# Designing an antibody against DnaA

The target is the chromosomal replication initiator DnaA from Sphingopyxis.

Target sequence: MTASPLDPRQLARDADAPLAVVRFLFAAAEDDPTLVRLIRGGALDQETVKLRRAIILVSKLHAYASLPQIGRALNRDHSSIQRSLNEAIQMLVEDASFRALCRQIVQTCARFRSAA

Starting antibody Fv, numbered sequentially along each chain: VH: EVQLLESGGGLVQPGGSLRLSCAASGFTVEYTIMSWVRQAPGKGLEWVSAINEEDGDTYYADSVKGRFTISRDNSKNTLYLQMNSLRAEDTAVYYCAKSFPFRPLFRFWGQGTLVTVSS VL: DIVMTQSPDSLAVSLGERATINCKSSQSLLSSKNKRNFLAWYQQKPGQPPKLLIYWADIRKSGVPDRFSGSGSGTDFTLTISSLQAEDVAVYYCQQNYEYPTTFGQGTKVEIK

This is the structural model for those sequences.
Amino acid sequence: MTASPLDPRQLARDADAPLAVVRFLFAAAEDDPTLVRLIRGGALDQETVKLRRAIILVSKLHAYASLPQIGRALNRDHSSIQRSLNEAIQMLVEDASFRALCRQIVQTCARFRSAA
Amino acid sequence: EVQLLESGGGLVQPGGSLRLSCAASGFTVEYTIMSWVRQAPGKGLEWVSAINEEDGDTYYADSVKGRFTISRDNSKNTLYLQMNSLRAEDTAVYYCAKSFPFRPLFRFWGQGTLVTVSS
Amino acid sequence: DIVMTQSPDSLAVSLGERATINCKSSQSLLSSKNKRNFLAWYQQKPGQPPKLLIYWADIRKSGVPDRFSGSGSGTDFTLTISSLQAEDVAVYYCQQNYEYPTTFGQGTKVEIK
């Protein structure tokens, strides 16, 4: 297994996923390809699950992406995305750190749009 | 790209005060766990203080409680450390550090600013 | 407070040989709910800030060479450099981020023999 860097545009093409969703993924991972792979993989630790939920919520609210589109970006089927979205909505209410993460992802990606 | 730039270090007498600043770019300080970590000359790393994202709960090492205050100015995207009642053992390079979400895991560090407490 | 103890304090290793650094915590760093060990390793070269190498005991940060690996669970952890290179001369620190106050080990200096 190589630890080569991933490019958001390449991942979006390879996964047939919206670039906006993939950019949220990279923002949540702070551009760390190892963490991108963990998020897209089967890791069930609480921190990775929270990152995944944040990406799903932000993609739905700010990119208006469909569940299948988000699923392709995160290597998950759309029913899994729906369950995670329901959990993310609850977490947004209950968890200040989760809210901060969601805002950080959105802010990071807003800067890309401004710079382009 | 994440950048952290500490400033405000210098020479100060015991019992004096100093305020350190950490100017941040490439991320939003308000939404991030931020920490100060210090290193006395020739010694190991010691975590000093953290401020949590959003609500801004603060945490301190016992060695600095009651003397140091961590704070931030979200409009300037800047972290501060107010140091009062300084002692010789506070002499160190002070690093600003950005954590991974949810826990103080120091993914990005500034270059440090030297504080010297000496008569 | 969780006390972190590293061994040895210093280590001299020939180029290309294995270097092994141990870190013990006074309490378990394993989250039974999360199944993660909240233990990190940092490298610090002279005149530079520390650099994160390993997090959650065994996850290598991007850009860190694969000769670095972390292992262990609970209270006993190991950083291994499988084939020491000249650029690996540094002080290495373990850190627990299981609870506040987050604490570091005293450091292990690695040198070329």

Every structure here, and every verdict on whether a mutation helps, hurts or leaves binding alone, is computed rather than measured.

## Candidate 1

Problem: Light Y55, a framework residue, grazes target D32 and L35. What does light Y55F do?

Solution: It is predicted to boost binding and enters the working design. Light F55 rests against target L35, so losing the hydroxyl probably lets the ring settle onto this nonpolar side chain.

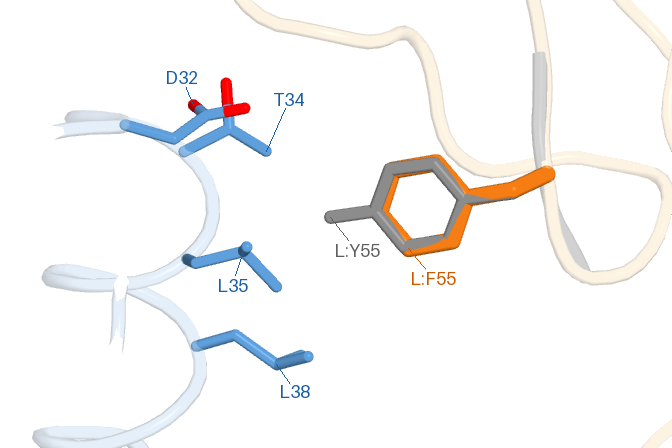
Light Y55F, with the old side chain in gray, the new in orange, and target D32, T34, L35 and L38 in blue. These views use one predicted model apiece and draw its polar contacts as dashes; the text goes by what most predictions agree on, which may be fewer bonds.

## Candidate 2

Problem: Light S62, in CDR-L2, has only faint contact with target D32, P33 and T34. How does light S62G fare?

Solution: This mutation is predicted to boost binding greatly, and it is kept. Backbone hydrogen bonds appear between light G62 and target D32, and between light R60 and target T34. Glycine's flexibility may let the loop adopt a shape that serine disfavors.

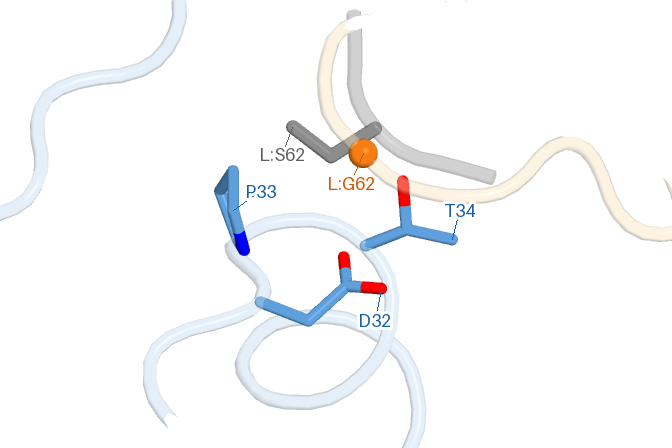
Light S62G beside target D32, P33 and T34.

## Candidate 3

Problem: Heavy Y31, in CDR-H1, lies against target A100, R103, Q104 and Q107. Heavy F100, in CDR-H3, presses on target E30, L35 and L51. What follows from heavy Y31F + F100H?

Solution: The pair is predicted to diminish binding and is set aside. Heavy F31 keeps the same partners, but heavy H100 only brushes target E30, E47 and L51, and heavy R107 stops packing against E30. A polar ring beside leucines is the likelier cause, though neither mutation is tested alone.

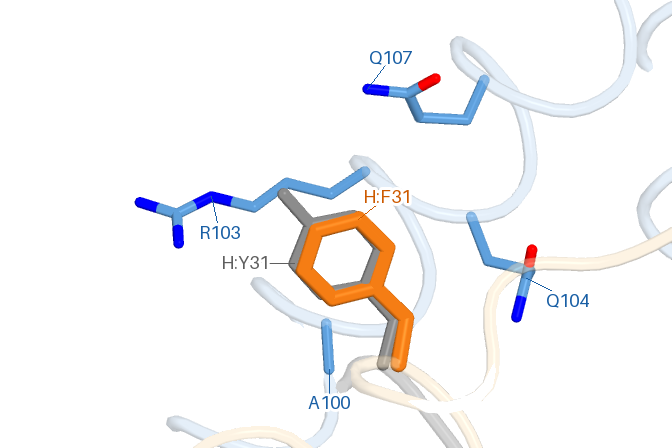
Heavy Y31F with target A100, R103, Q104 and Q107.

## Candidate 4

Problem: Light I59, in CDR-L2, just reaches target T34. What happens with light I59V?

Solution: Predicted binding is essentially unchanged, and the working design keeps isoleucine. Valine skims target T34 and L38, suggesting that neither side chain contributes much.

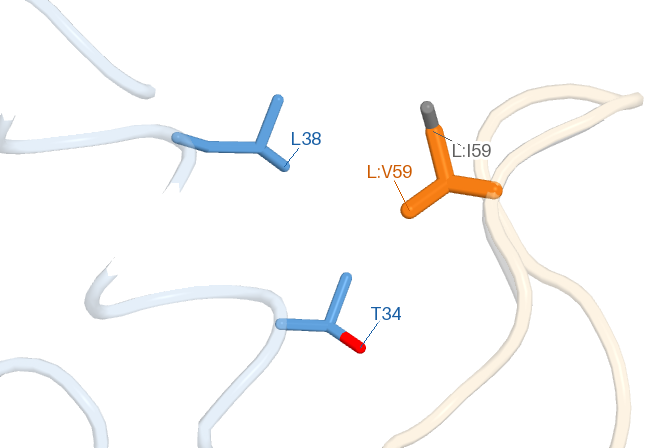
Light I59V near target T34 and L38.

## Candidate 5

Problem: Heavy R107, in CDR-H3, leans on target E30 and forms salt bridges with E30 and D32. What should we expect of heavy R107G?

Solution: Glycine is predicted to diminish binding, so arginine stays. The position loses all steady target contact. Heavy F102 gains target L51, while heavy F100 loses it and heavy Y31 loses target Q107. Depriving the acidic patch of a polar partner plausibly explains the cost.

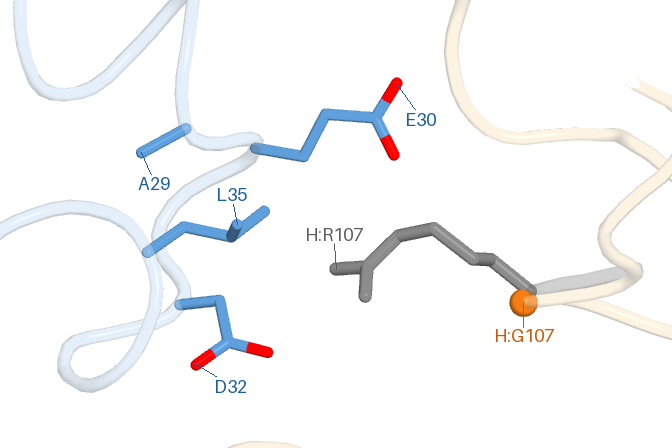
Heavy R107G with target E30, D32 and L35.

## Candidate 6

Problem: Heavy F100 contacts target E30, L35 and L51, while light R36, in CDR-L1, packs against target D45 and forms a salt bridge with it. What comes of heavy F100L + light R36H?

Solution: Together they are predicted to diminish binding sharply, and both are dropped. Heavy L100 retains only target E30, and light H36 touches target D45 without the salt bridge. Heavy R107 also loses its bridge to target D32. Lost nonpolar packing and lost charge pairing could both contribute.

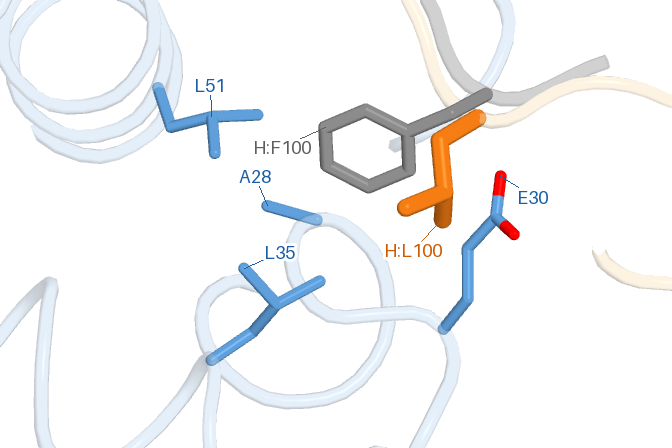
Heavy F100L among target A28, E30, L35 and L51.

## Candidate 7

Problem: Heavy F100Y adds a hydroxyl to the ring that meets target E30, L35 and L51. How does binding respond?

Solution: The added hydroxyl is predicted to diminish binding, and the working design stands. Tyrosine keeps target L35 and hydrogen-bonds to D32, but no longer packs against E30 or L51, and heavy R107 loses its bridge to D32. Heavy F102 picks up target L51, and light W56 hydrogen-bonds to target E47. These gains apparently fail to repay the disturbed contacts.

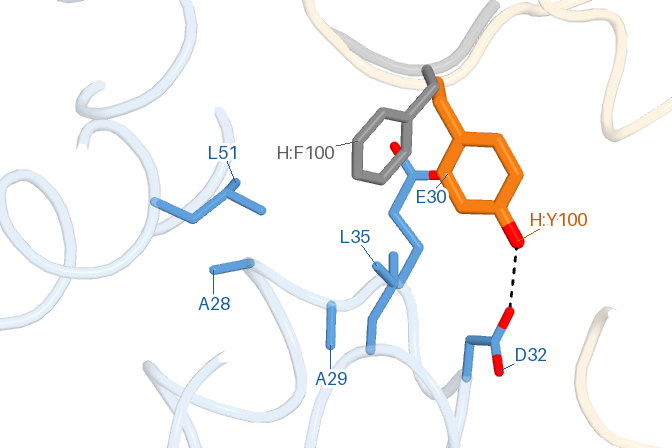
Heavy F100Y with target E30, D32, L35 and L51.

## Candidate 8

Problem: Heavy F102, in CDR-H3, nestles among target E47, K50, S97 and L101. Light K35, in CDR-L1, has no lasting target contact. What is the effect of heavy F102D + light K35H?

Solution: This candidate is predicted to diminish binding severely and is discarded. Heavy D102 makes a salt bridge with target K50 and a hydrogen bond to S97, while light H35 stays unengaged. Heavy positions 101 and 102 both lose target L101, and heavy F100 and R107 stop packing against target E30. The new polar contacts seem a poor substitute for the ring, although the pair does not isolate that effect.

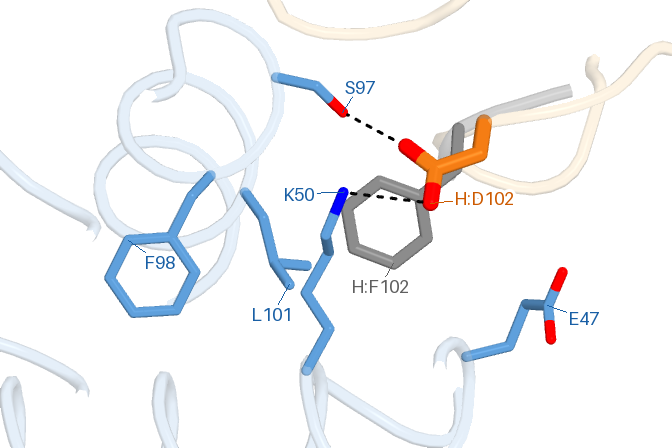
Heavy F102D among target E47, K50, S97 and L101.

## Candidate 9

Problem: Light N34, in CDR-L1, sits against target Q46. Where does light N34I lead?

Solution: Isoleucine is predicted to diminish binding and is not adopted. It still meets target Q46, so the contacts do not explain the result. A polar side chain may simply suit these polar surroundings better.

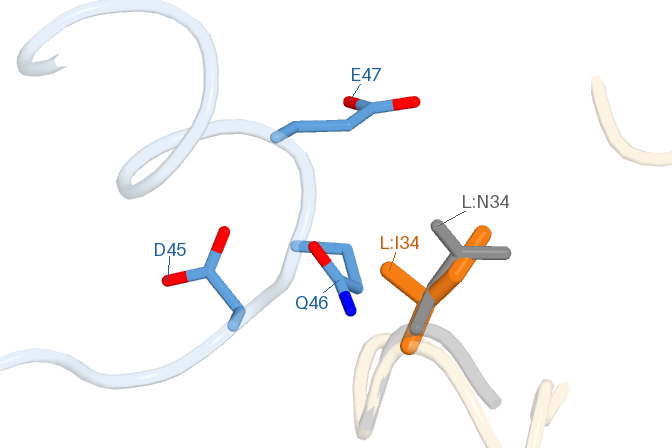
Light N34I beside target D45, Q46 and E47.

## Candidate 10

Problem: Heavy F27, in CDR-H1, lightly touches target Q104 and R111, and heavy F102 contacts target E47, K50, S97 and L101. What about heavy F27Y + F102L?

Solution: The combination is predicted to diminish binding greatly, so neither is retained. Heavy Y27 gains a backbone hydrogen bond to target R111. Heavy L102, however, keeps only target E47 and K50, and heavy F100 loses target L51. Leucine probably cannot span the surface that the ring covers, though heavy F27Y may share responsibility.

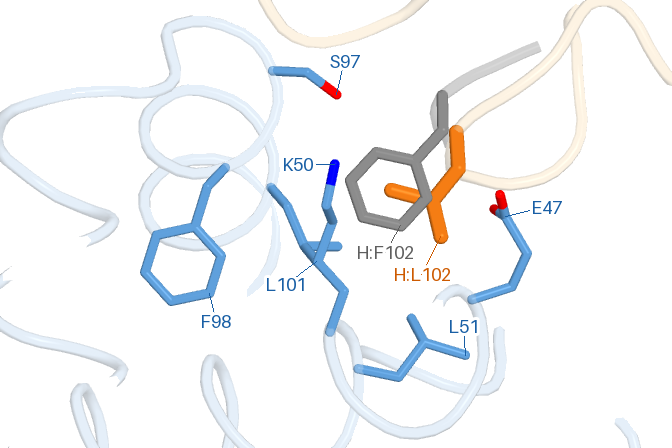
Heavy F102L with target E47, K50, L51, S97 and L101.

## Candidate 11

Problem: Heavy G26, in CDR-H1, makes a backbone hydrogen bond to target R111. What does heavy G26K bring?

Solution: Binding is predicted to hold about steady, and glycine remains. Lysine only grazes target R111, so the lost hydrogen bond appears dispensable.

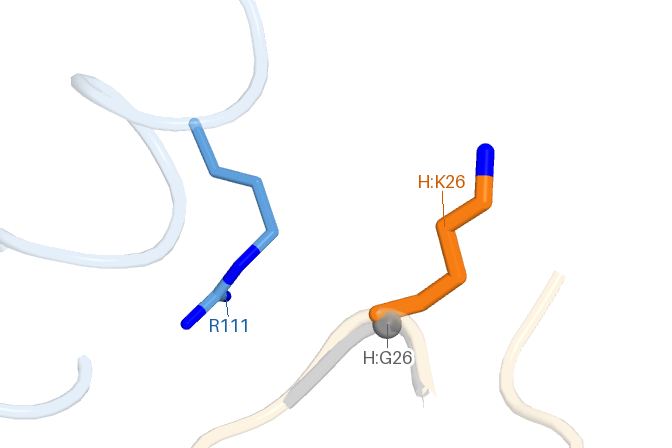
Heavy G26K near target R111.

## Candidate 12

Problem: Heavy F102V puts a branched side chain where the ring meets target E47, K50, S97 and L101. What is the result?

Solution: On its own, this mutation is predicted to diminish binding sharply, and it is rejected. Valine scarcely reaches target E47, K50 and S97, and misses L101. Aspartate and leucine also miss L101, which suggests that this site needs a broad nonpolar side chain with enough reach.

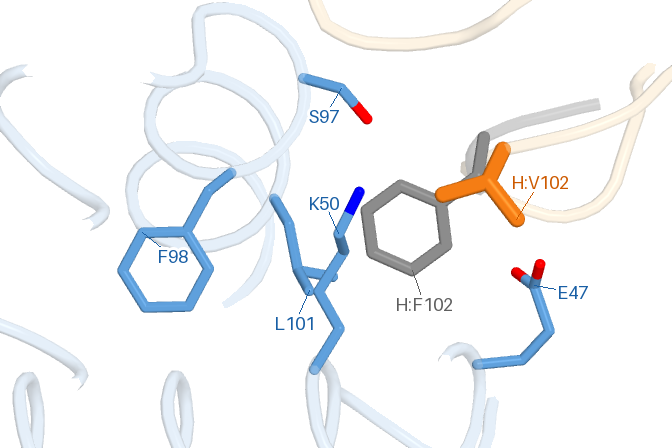
Heavy F102V among target E47, K50, S97 and L101.

## Candidate 13

Problem: Heavy R107 forms salt bridges with target E30 and D32, and light R60, in CDR-L2, has a backbone hydrogen bond to target T34. How does heavy R107N + light R60I turn out?

Solution: The pair is predicted to boost binding, and both join the working design. Heavy N107 trades the salt bridges for a hydrogen bond to target E30, and light I60 keeps the backbone bond. Heavy F102 adds packing with target L51, as does light W56 with target L35. Unlike glycine, asparagine still offers E30 a polar partner, which may suffice alongside the added packing. Neither mutation can be credited alone.

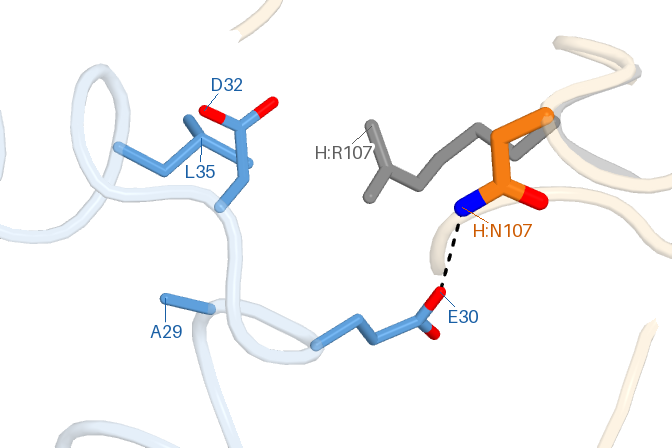
Heavy R107N with target E30, D32 and L35.

## Candidate 14

Problem: Heavy P101, in CDR-H3, rests on target L101, and light F55 on target L35. What does heavy P101T + light F55V do?

Solution: It is predicted to diminish binding greatly and is left behind. The antibody cannot be placed reliably on the target, so no contacts can explain the result. Losing proline's rigidity, the ring's reach, or both could be responsible.

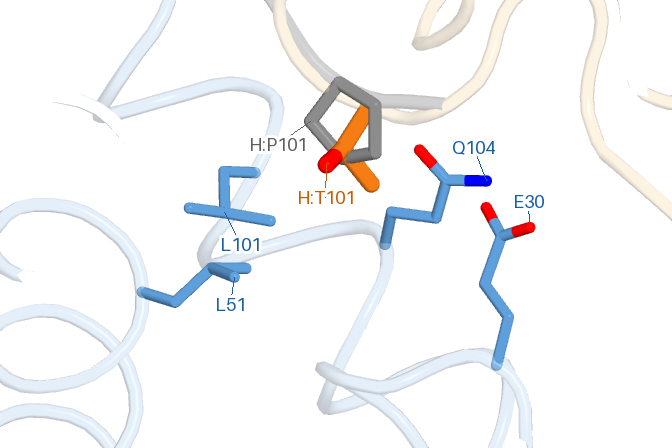
Heavy P101T with target E30, L51, L101 and Q104.

## Candidate 15

Problem: Heavy F100W enlarges the ring lying against target E30, L35 and L51. How does tryptophan compare?

Solution: It is predicted to diminish binding, so phenylalanine stays. Tryptophan contacts target A29, E30 and L35 but loses L51. Heavy R103 gains a salt bridge to target E47, while light N34 loses E47 and light W56 loses target L35. The bulkier ring probably shifts its neighbors.

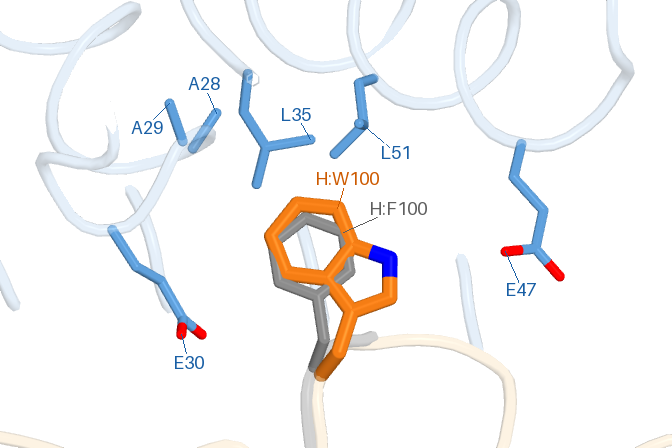
Heavy F100W among target A29, E30, L35, E47 and L51.

## What this target wants

The best design is candidate 13, carrying heavy R107N and light Y55F + R60I + S62G. Together these mutations are predicted to boost binding greatly over the start, and the interface is modelled with confidence.

Final sequence: VH: EVQLLESGGGLVQPGGSLRLSCAASGFTVEYTIMSWVRQAPGKGLEWVSAINEEDGDTYYADSVKGRFTISRDNSKNTLYLQMNSLRAEDTAVYYCAKSFPFRPLFNFWGQGTLVTVSS VL: DIVMTQSPDSLAVSLGERATINCKSSQSLLSSKNKRNFLAWYQQKPGQPPKLLIFWADIIKGGVPDRFSGSGSGTDFTLTISSLQAEDVAVYYCQQNYEYPTTFGQGTKVEIK

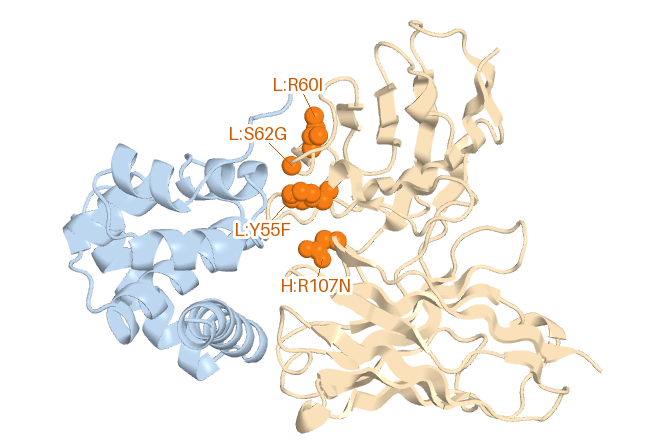
The final complex, with the target in pale blue, the antibody in pale orange and the mutated side chains as orange spheres.

The predictions favor a nonpolar center made of heavy F100, P101 and F102, covering target L35, L51 and L101, with light F55 and W56 also meeting L35. Phenylalanine is the best residue tried at both heavy 100 and 102. Every replacement at 100 loses its packing against target L51, and every replacement at 102 loses target L101.

Around that center, they favor polar partners: heavy K98 and N107 for target E30, light R36 for target D45, and light N34 for target Q46 and E47. Heavy T28, Y31, T32, E53 and E54 line the target helix that includes S97, R103 and Q104, although their individual roles are untested. Glycine is preferred at light 62, where CDR-L2 meets target D32 and T34 through backbone hydrogen bonds.

The predictions argue against resizing the two central rings or making them more polar, stripping the side chain from heavy 107, or putting isoleucine at light 34. At the center of this interface, they favor keeping nonpolar packing over trading it for a new hydrogen bond or salt bridge.